Sequence changes in a minibinder against an AIG2-like gamma-glutamyl cyclotransferase

The target was an AIG2-like gamma-glutamyl cyclotransferase from Alphaproteobacteria.

Target sequence: MTNRKVQVFFYGSFISLSVLEEAGIKKRAFAPACIHGYEMLMQPVANLHENGDGVVYGILANLTHEELDTLYTTHLSSFTDYEYHPEAMLVTTRGGKIVPALVYVCDNMKPEQAKTEYIEKVLKAAKSYGFPGWYIDHIESHRPLDDPKKRN

Starting minibinder: SEEEEKLKARIRDLEERFEKALAAGDLKGMQALLREAVEAAGWGTDSMDLLTGPADVEFMFRFLAREVLN

Co-folded model of the target and the binder:
Amino acid sequence: MTNRKVQVFFYGSFISLSVLEEAGIKKRAFAPACIHGYEMLMQPVANLHENGDGVVYGILANLTHEELDTLYTTHLSSFTDYEYHPEAMLVTTRGGKIVPALVYVCDNMKPEQAKTEYIEKVLKAAKSYGFPGWYIDHIESHRPLDDPKKRN
Amino acid sequence: SEEEEKLKARIRDLEERFEKALAAGDLKGMQALLREAVEAAGWGTDSMDLLTGPADVEFMFRFLAREVLN
């Protein structure tokens, strides 16, 4: 058997290397990237929705199947009851390279407010990676109504 | 620790050399220095082939250096 690595695009809290490390996933090089044709919503955790003009920012990284299983079964269950499943999508790097990657999505998420703690994890990484200001504002817009930093 | 301080010293040396390669527009040199830094830090290297432009190489180098030095 081989521990083949697969390319994965993360767009929620797993864009953070420290979140991955908490799940037992060793730090590694990654590439900032985006996908088109979707928008990201956090209701209550990150998920993708079709939107023809939408763009979602995240990172491309290589993980083994075992590492992905750890993330999307064991670790994910510690903060949400939702299950995610991989789909293949085309992802664009900042250098213009277009590559196929696995992208994990949930097909039955019921909308509810995200928790401040979750939003803050995504924001910290997104800001440090230099995602566009409108995208940072988009993430901020998901703060729950009882969050003192909520602008609307 | 002594190992941690040796790594920081190695990364500071690589950073100085990276600045020279960046100033010279030497993309191949920048890529080689990034690989040295990634390997020295014990990070996984598999996604490095996706860092093809100077801006991406600079991003990853500076991100890694920040993670190690601070």

All structures and substitution effects described here came from computational prediction, not from measurement.

The first design combined p.Trp43Tyr, p.Ala55Glu and p.Met60Phe, and it outperformed the starting binder in silico. In the binder's loop, Tyr43 still lay against target Lys27 and Arg28 but lost the tryptophan's contact with Leu17. In the third helix, Glu55 reached target Gly95, while Phe60 took over the methionine's place against Ala29 and Phe30. A rigid ring may suit that nonpolar patch, though no single substitution could be credited. This design became the parent.

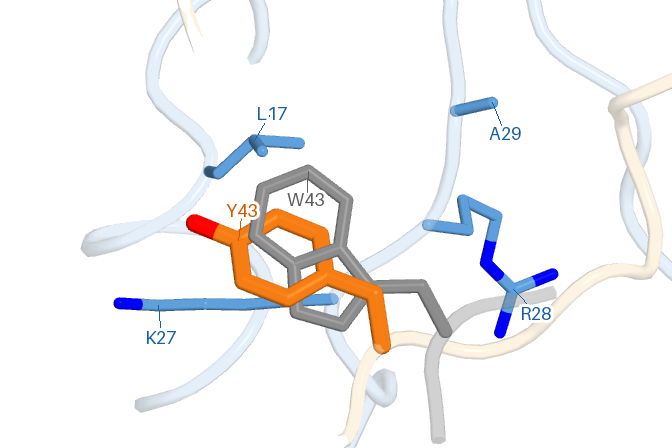
Binder p.Trp43Tyr near Leu17, Lys27 and Arg28, with the old side chain gray, the new one orange and target residues blue. Dashes in these pictures mark polar contacts in a single prediction; the description keeps to bonds found in a majority of the models.

With p.Gly44Asp, predicted affinity was higher. The loop glycine had offered only a backbone hydrogen bond to target Lys27. Aspartate kept that bond, formed salt bridges with target Lys5 and Arg28, and rested against Lys26 and Arg28. A carboxylate among so many basic side chains probably explained the gain, and Asp44 was carried forward.

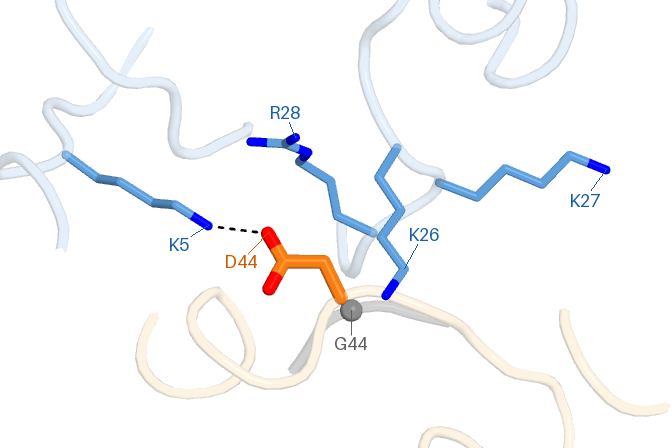
Binder p.Gly44Asp with target Lys5, Lys26, Lys27 and Arg28.

The combination of p.Ser47Gly, p.Phe59Ala and p.Arg66His was predicted to be strongly deleterious. Binder Phe59 had spanned target Phe30, Pro32 and Tyr129, whereas alanine reached only Pro32. Gly47 gave up the serine's hydrogen bond to the target Ala29 backbone, and His66 lost the arginine's bond to the Ser128 backbone. Stripping aromatic packing was a plausible cause, but all three sites lost something.

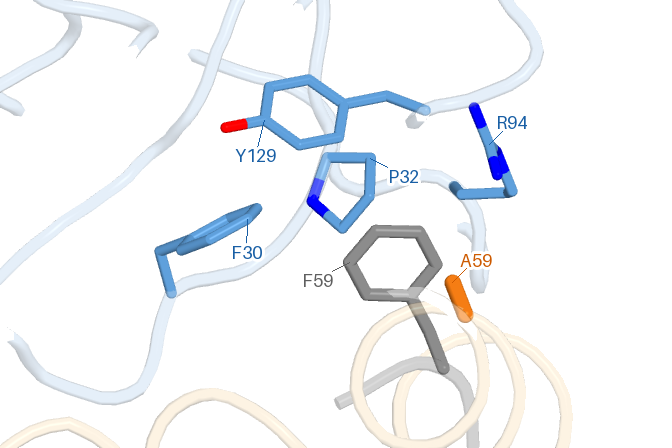
Binder p.Phe59Ala with target Phe30, Pro32 and Tyr129.

On its own, p.Phe60Ile underperformed the parent in silico. Isoleucine stayed against target Ala29 and Phe30 but no longer reached Arg28. Hydrophobicity alone was apparently not enough here, perhaps because a short, beta-branched side chain fitted this helical position poorly.

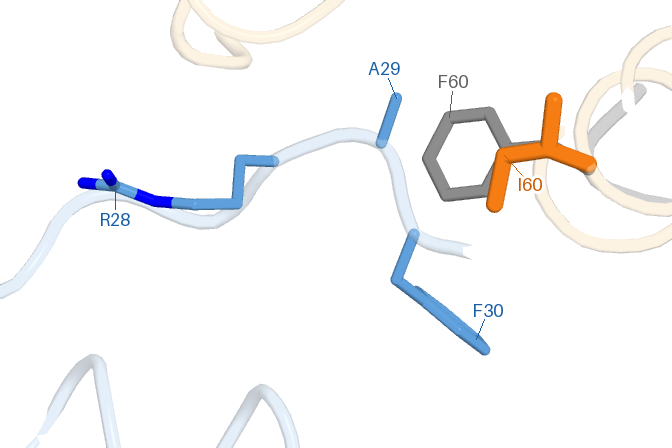
Binder p.Phe60Ile beside target Arg28, Ala29 and Phe30.

The loop substitution p.Leu50Ile was predicted to be neutral. Isoleucine retained the leucine's contacts with target Gln7, Phe30, Leu60 and Asn62 and added Ala29 and Ala61. Touching more residues brought no computed advantage, so Leu50 stayed.

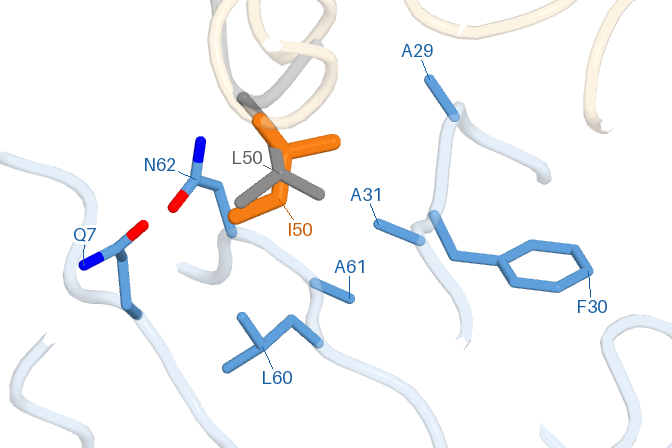
Binder p.Leu50Ile among target Gln7, Ala29, Phe30, Leu60, Ala61 and Asn62.

Predicted affinity was much lower with p.Tyr43Trp, p.Ser47Asn and p.Phe60Glu together. Trp43 regained target Leu17, and Asn47 hydrogen bonded to the backbone of target Asn62 instead of Ala29. Glu60 bonded to the target Phe30 backbone but lost the ring's packing against Phe30 and Arg28. Placing a charge on a nonpolar patch may have cost most, although binder Asp44 also ended up close to the like-charged Glu67 of the target.

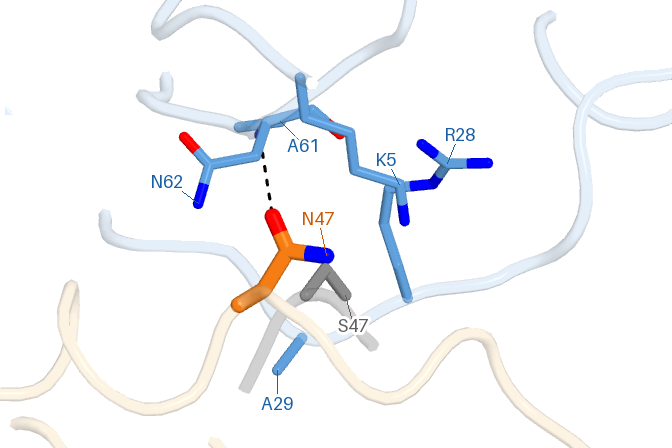
Binder p.Ser47Asn with target Arg28, Ala29 and Asn62.

A design carrying p.Leu50Tyr, p.Asp56Met and p.Phe59Met was computed to be highly unfavorable. Tyr50 made hydrogen bonds to the backbone of target Ala29, Phe30 and Leu60, and Met56 touched Ala31 as the aspartate had. Met59, like the earlier alanine, kept only target Pro32 and lost Phe30 and Tyr129. The repeated loss suggested that position 59 needed its ring, though the bulky tyrosine could also have contributed.

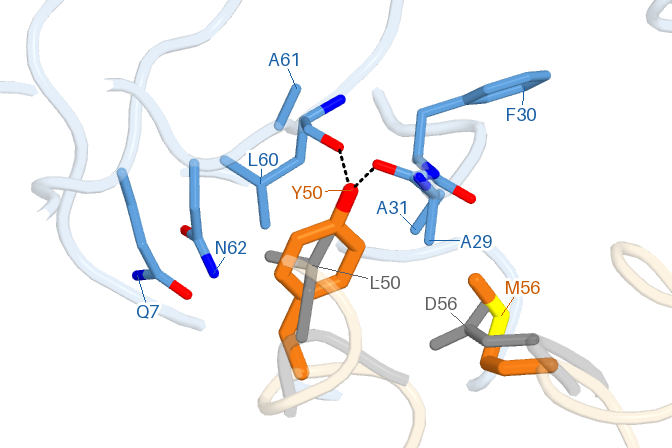
Binder p.Leu50Tyr and p.Asp56Met near target Ala29, Phe30, Ala31 and Leu60.

Combining p.Leu50Ile, p.Phe60Met and p.Arg62Gln left predicted affinity essentially unchanged. Ile50 packed as it had before, and binder position 62 had no lasting target contact with either residue. Met60 held target Ala29 and Phe30 without Arg28, just as Ile60 had, so losing Arg28 was unlikely to be the whole explanation for the isoleucine result. The unbranched methionine may simply have fitted more easily.

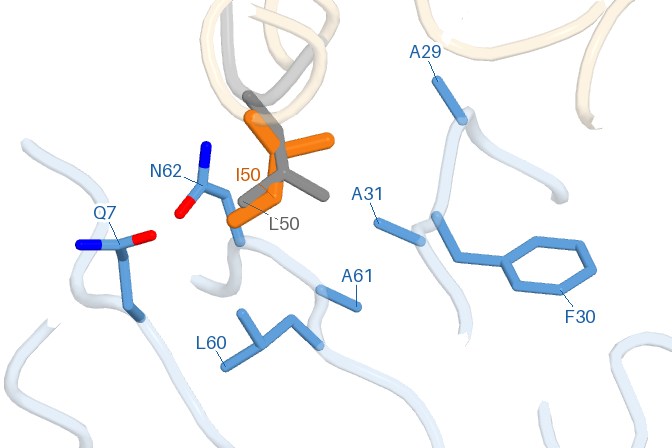
Binder p.Leu50Ile facing target Gln7, Phe30, Leu60 and Asn62.

Together, p.Asp44Thr, p.Ser47Gln and p.Leu50Gly were predicted to diminish binding sharply. Thr44 preserved the backbone bond to target Lys27 but lost both salt bridges. Gln47 lay against target Lys5, Arg28 and Asn62 without the serine's hydrogen bond, and Gly50 merely grazed Asn62. The loop had shed both charge pairing and hydrophobic packing, and either could have driven the drop.

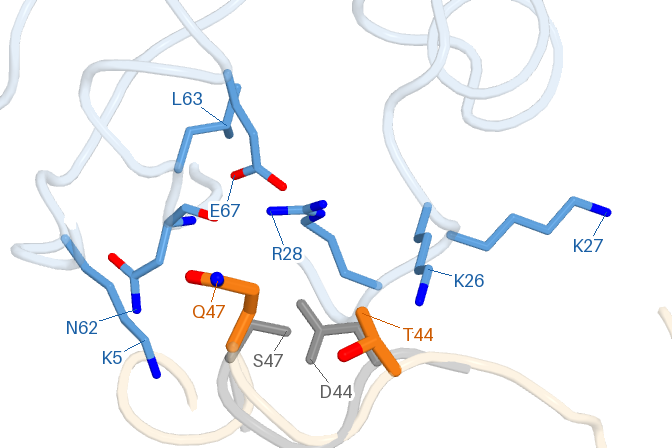
Binder p.Asp44Thr and p.Ser47Gln near target Lys5, Lys27, Arg28 and Asn62.

The set p.Ala9Lys, p.Thr52Asp and p.Gly53Met was predicted to boost binding. Thr52 had only brushed target Lys97, while Asp52 formed a salt bridge with it. Met53 lay across target Gly95, Gly96 and Lys97, where the binder's glycine had made no stable contact. Nearby, binder Glu55 gained target Arg94, and Asp56 hydrogen bonded to Thr93 and the Gly95 backbone. Lys9, in the first helix, did not engage the target, so the wider grip on this second target loop was the likely source of the gain. All three substitutions passed into the new parent.

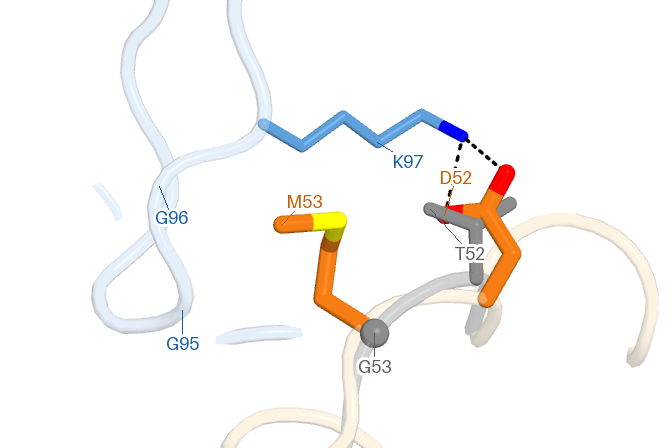
Binder p.Gly53Met and p.Thr52Asp against target Gly95, Gly96 and Lys97.

Next, p.Asp49Asn was computed to make no real difference. Both loop side chains hydrogen bonded to target Asn62, suggesting that this uncharged partner did not require a negative charge. Asp49 was retained.

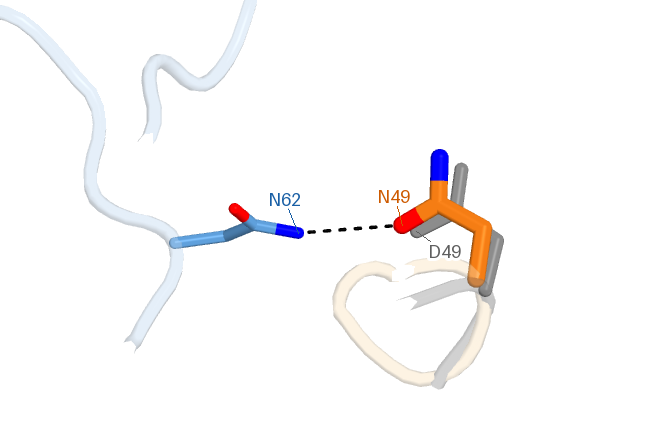
Binder p.Asp49Asn beside target Asn62.

In this parent, p.Leu50Ile was again predicted to be neutral. Isoleucine kept target Phe30 and Ala61 and gained Gln7, while losing Leu60 and a backbone hydrogen bond to Lys97. The two isomers seemed interchangeable here, and the parent was kept.

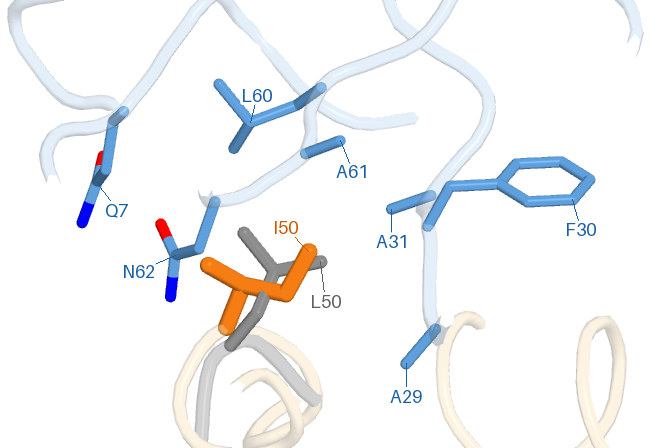
Binder p.Leu50Ile with target Gln7, Phe30, Leu60 and Ala61.

A design with p.Leu50Ile, p.Asp52Ser and p.Phe60Met performed on a par with the parent in silico. Ile50 and Met60 largely preserved their predecessors' hydrophobic packing, and Ser52 replaced the salt bridge to target Lys97 with a hydrogen bond. A polar contact therefore appeared sufficient at position 52, at least in this combination. None of these changes was adopted.

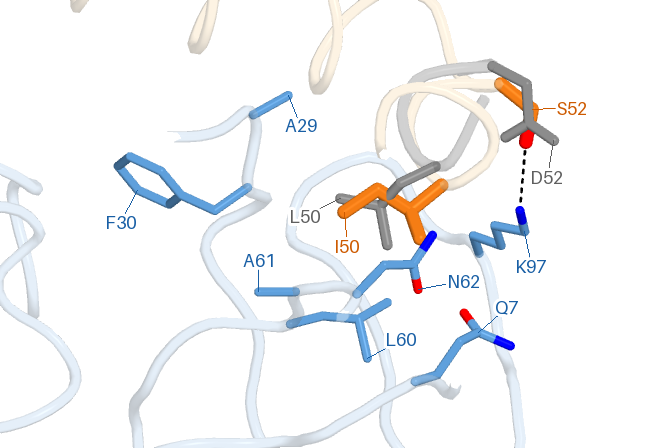
Binder p.Leu50Ile and p.Asp52Ser near target Phe30, Leu60 and Lys97.

Introducing p.Asp44Trp, p.Phe60Asp and p.Arg66Gln was predicted to be severely deleterious. The complex could not be modelled reliably, so the new contacts were unknown. In the parent, Asp44 had paired with target Lys5 and Arg28, Phe60 had covered Ala29 and Phe30, and Arg66 had hardly reached Ser128. Presumably, putting a large ring at the basic site and an acid at the nonpolar one mismatched both.

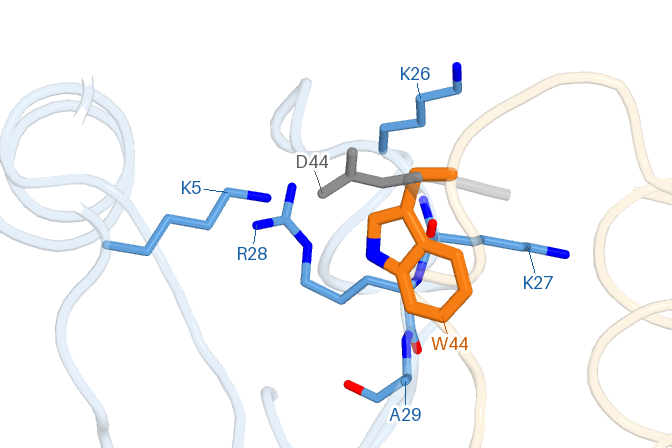
Binder p.Asp44Trp, laid onto the parent's pose, with target Lys5, Lys26, Lys27 and Arg28.

With p.Met48Leu, p.Glu55Leu and p.Asp56Tyr, the binder underperformed by a wide margin in silico. Position 48 only skimmed target Ala29 either way, and Leu55 kept Arg94 but lost Gly95. Tyr56 packed more broadly and bonded to the backbone of target Pro32 and Arg94, but the aspartate's bonds to Thr93 and Gly95 disappeared, as did binder Met53's contact with Lys97. Removing two acids near basic target residues, or crowding that loop, may have outweighed the added packing.

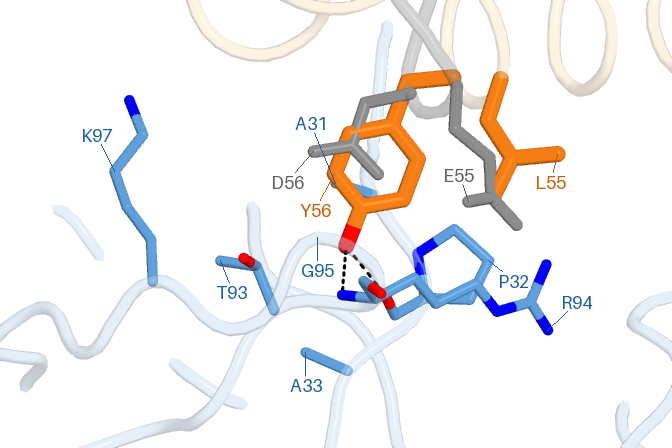
Binder p.Asp56Tyr and p.Glu55Leu near target Pro32, Thr93, Arg94 and Gly95.

Predicted affinity also fell steeply with p.Ser47Gly, p.Asp56Thr and p.Phe63Ile. Ser47 had made only slight contact in this parent, as did the glycine. Thr56 lost the hydrogen bonds to target Thr93 and Gly95, and Ile63 kept Tyr129 but lost the phenylalanine's contacts with Leu17 and Phe30. These two losses were the likelier causes, though their shares could not be separated.

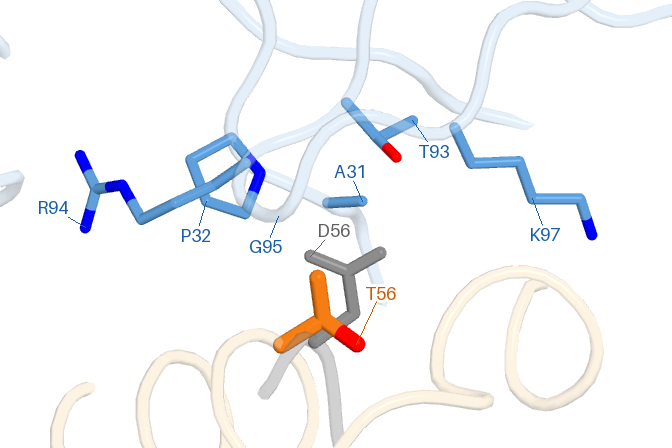
Binder p.Asp56Thr with target Ala31, Pro32, Thr93 and Gly95.

The best design overall carried p.Ala9Lys, p.Trp43Tyr, p.Gly44Asp, p.Thr52Asp, p.Gly53Met, p.Ala55Glu and p.Met60Phe. It far outperformed the starting binder in silico, with a confidently predicted interface.

Final sequence: SEEEEKLKKRIRDLEERFEKALAAGDLKGMQALLREAVEAAGYDTDSMDLLDMPEDVEFFFRFLAREVLN

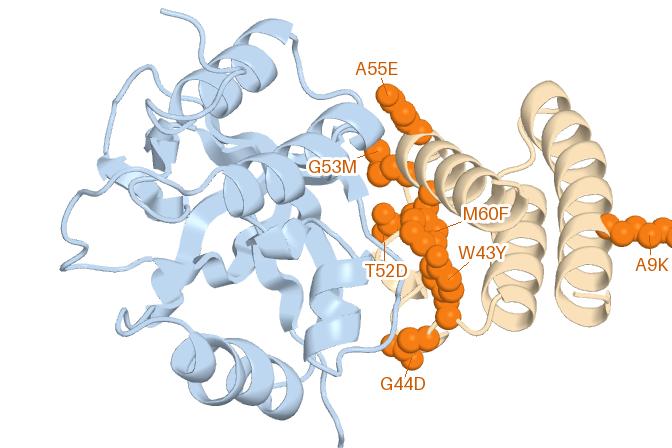
The whole final complex, with the target pale blue, the binder pale orange and side chains that differ from the start as orange spheres.

Overall, the predictions favored a hydrophobic center around target Phe30, flanked by polar contacts. At the center, they favored phenylalanine at binder positions 59 and 63, both also reaching target Tyr129, phenylalanine or methionine at 60, and leucine or isoleucine at 50. On one flank, binder Asp44 paired with target Lys5 and Arg28, the only gain traced to a single substitution, with Tyr43 alongside. On the other, the favored arrangement against the target's Thr93 to Lys97 stretch was aspartate or serine at binder position 52, Met53, Glu55 and a hydrogen-bonding Asp56. Binder position 49 accepted aspartate or asparagine.

The predictions argued against isoleucine at binder position 60. They also disfavored designs with an acid there, smaller side chains at 59 or 63, glycine or tyrosine at 50, or replacements for Asp44, Ser47 or Asp56, although these were only tried alongside other substitutions and the evidence against each was less certain.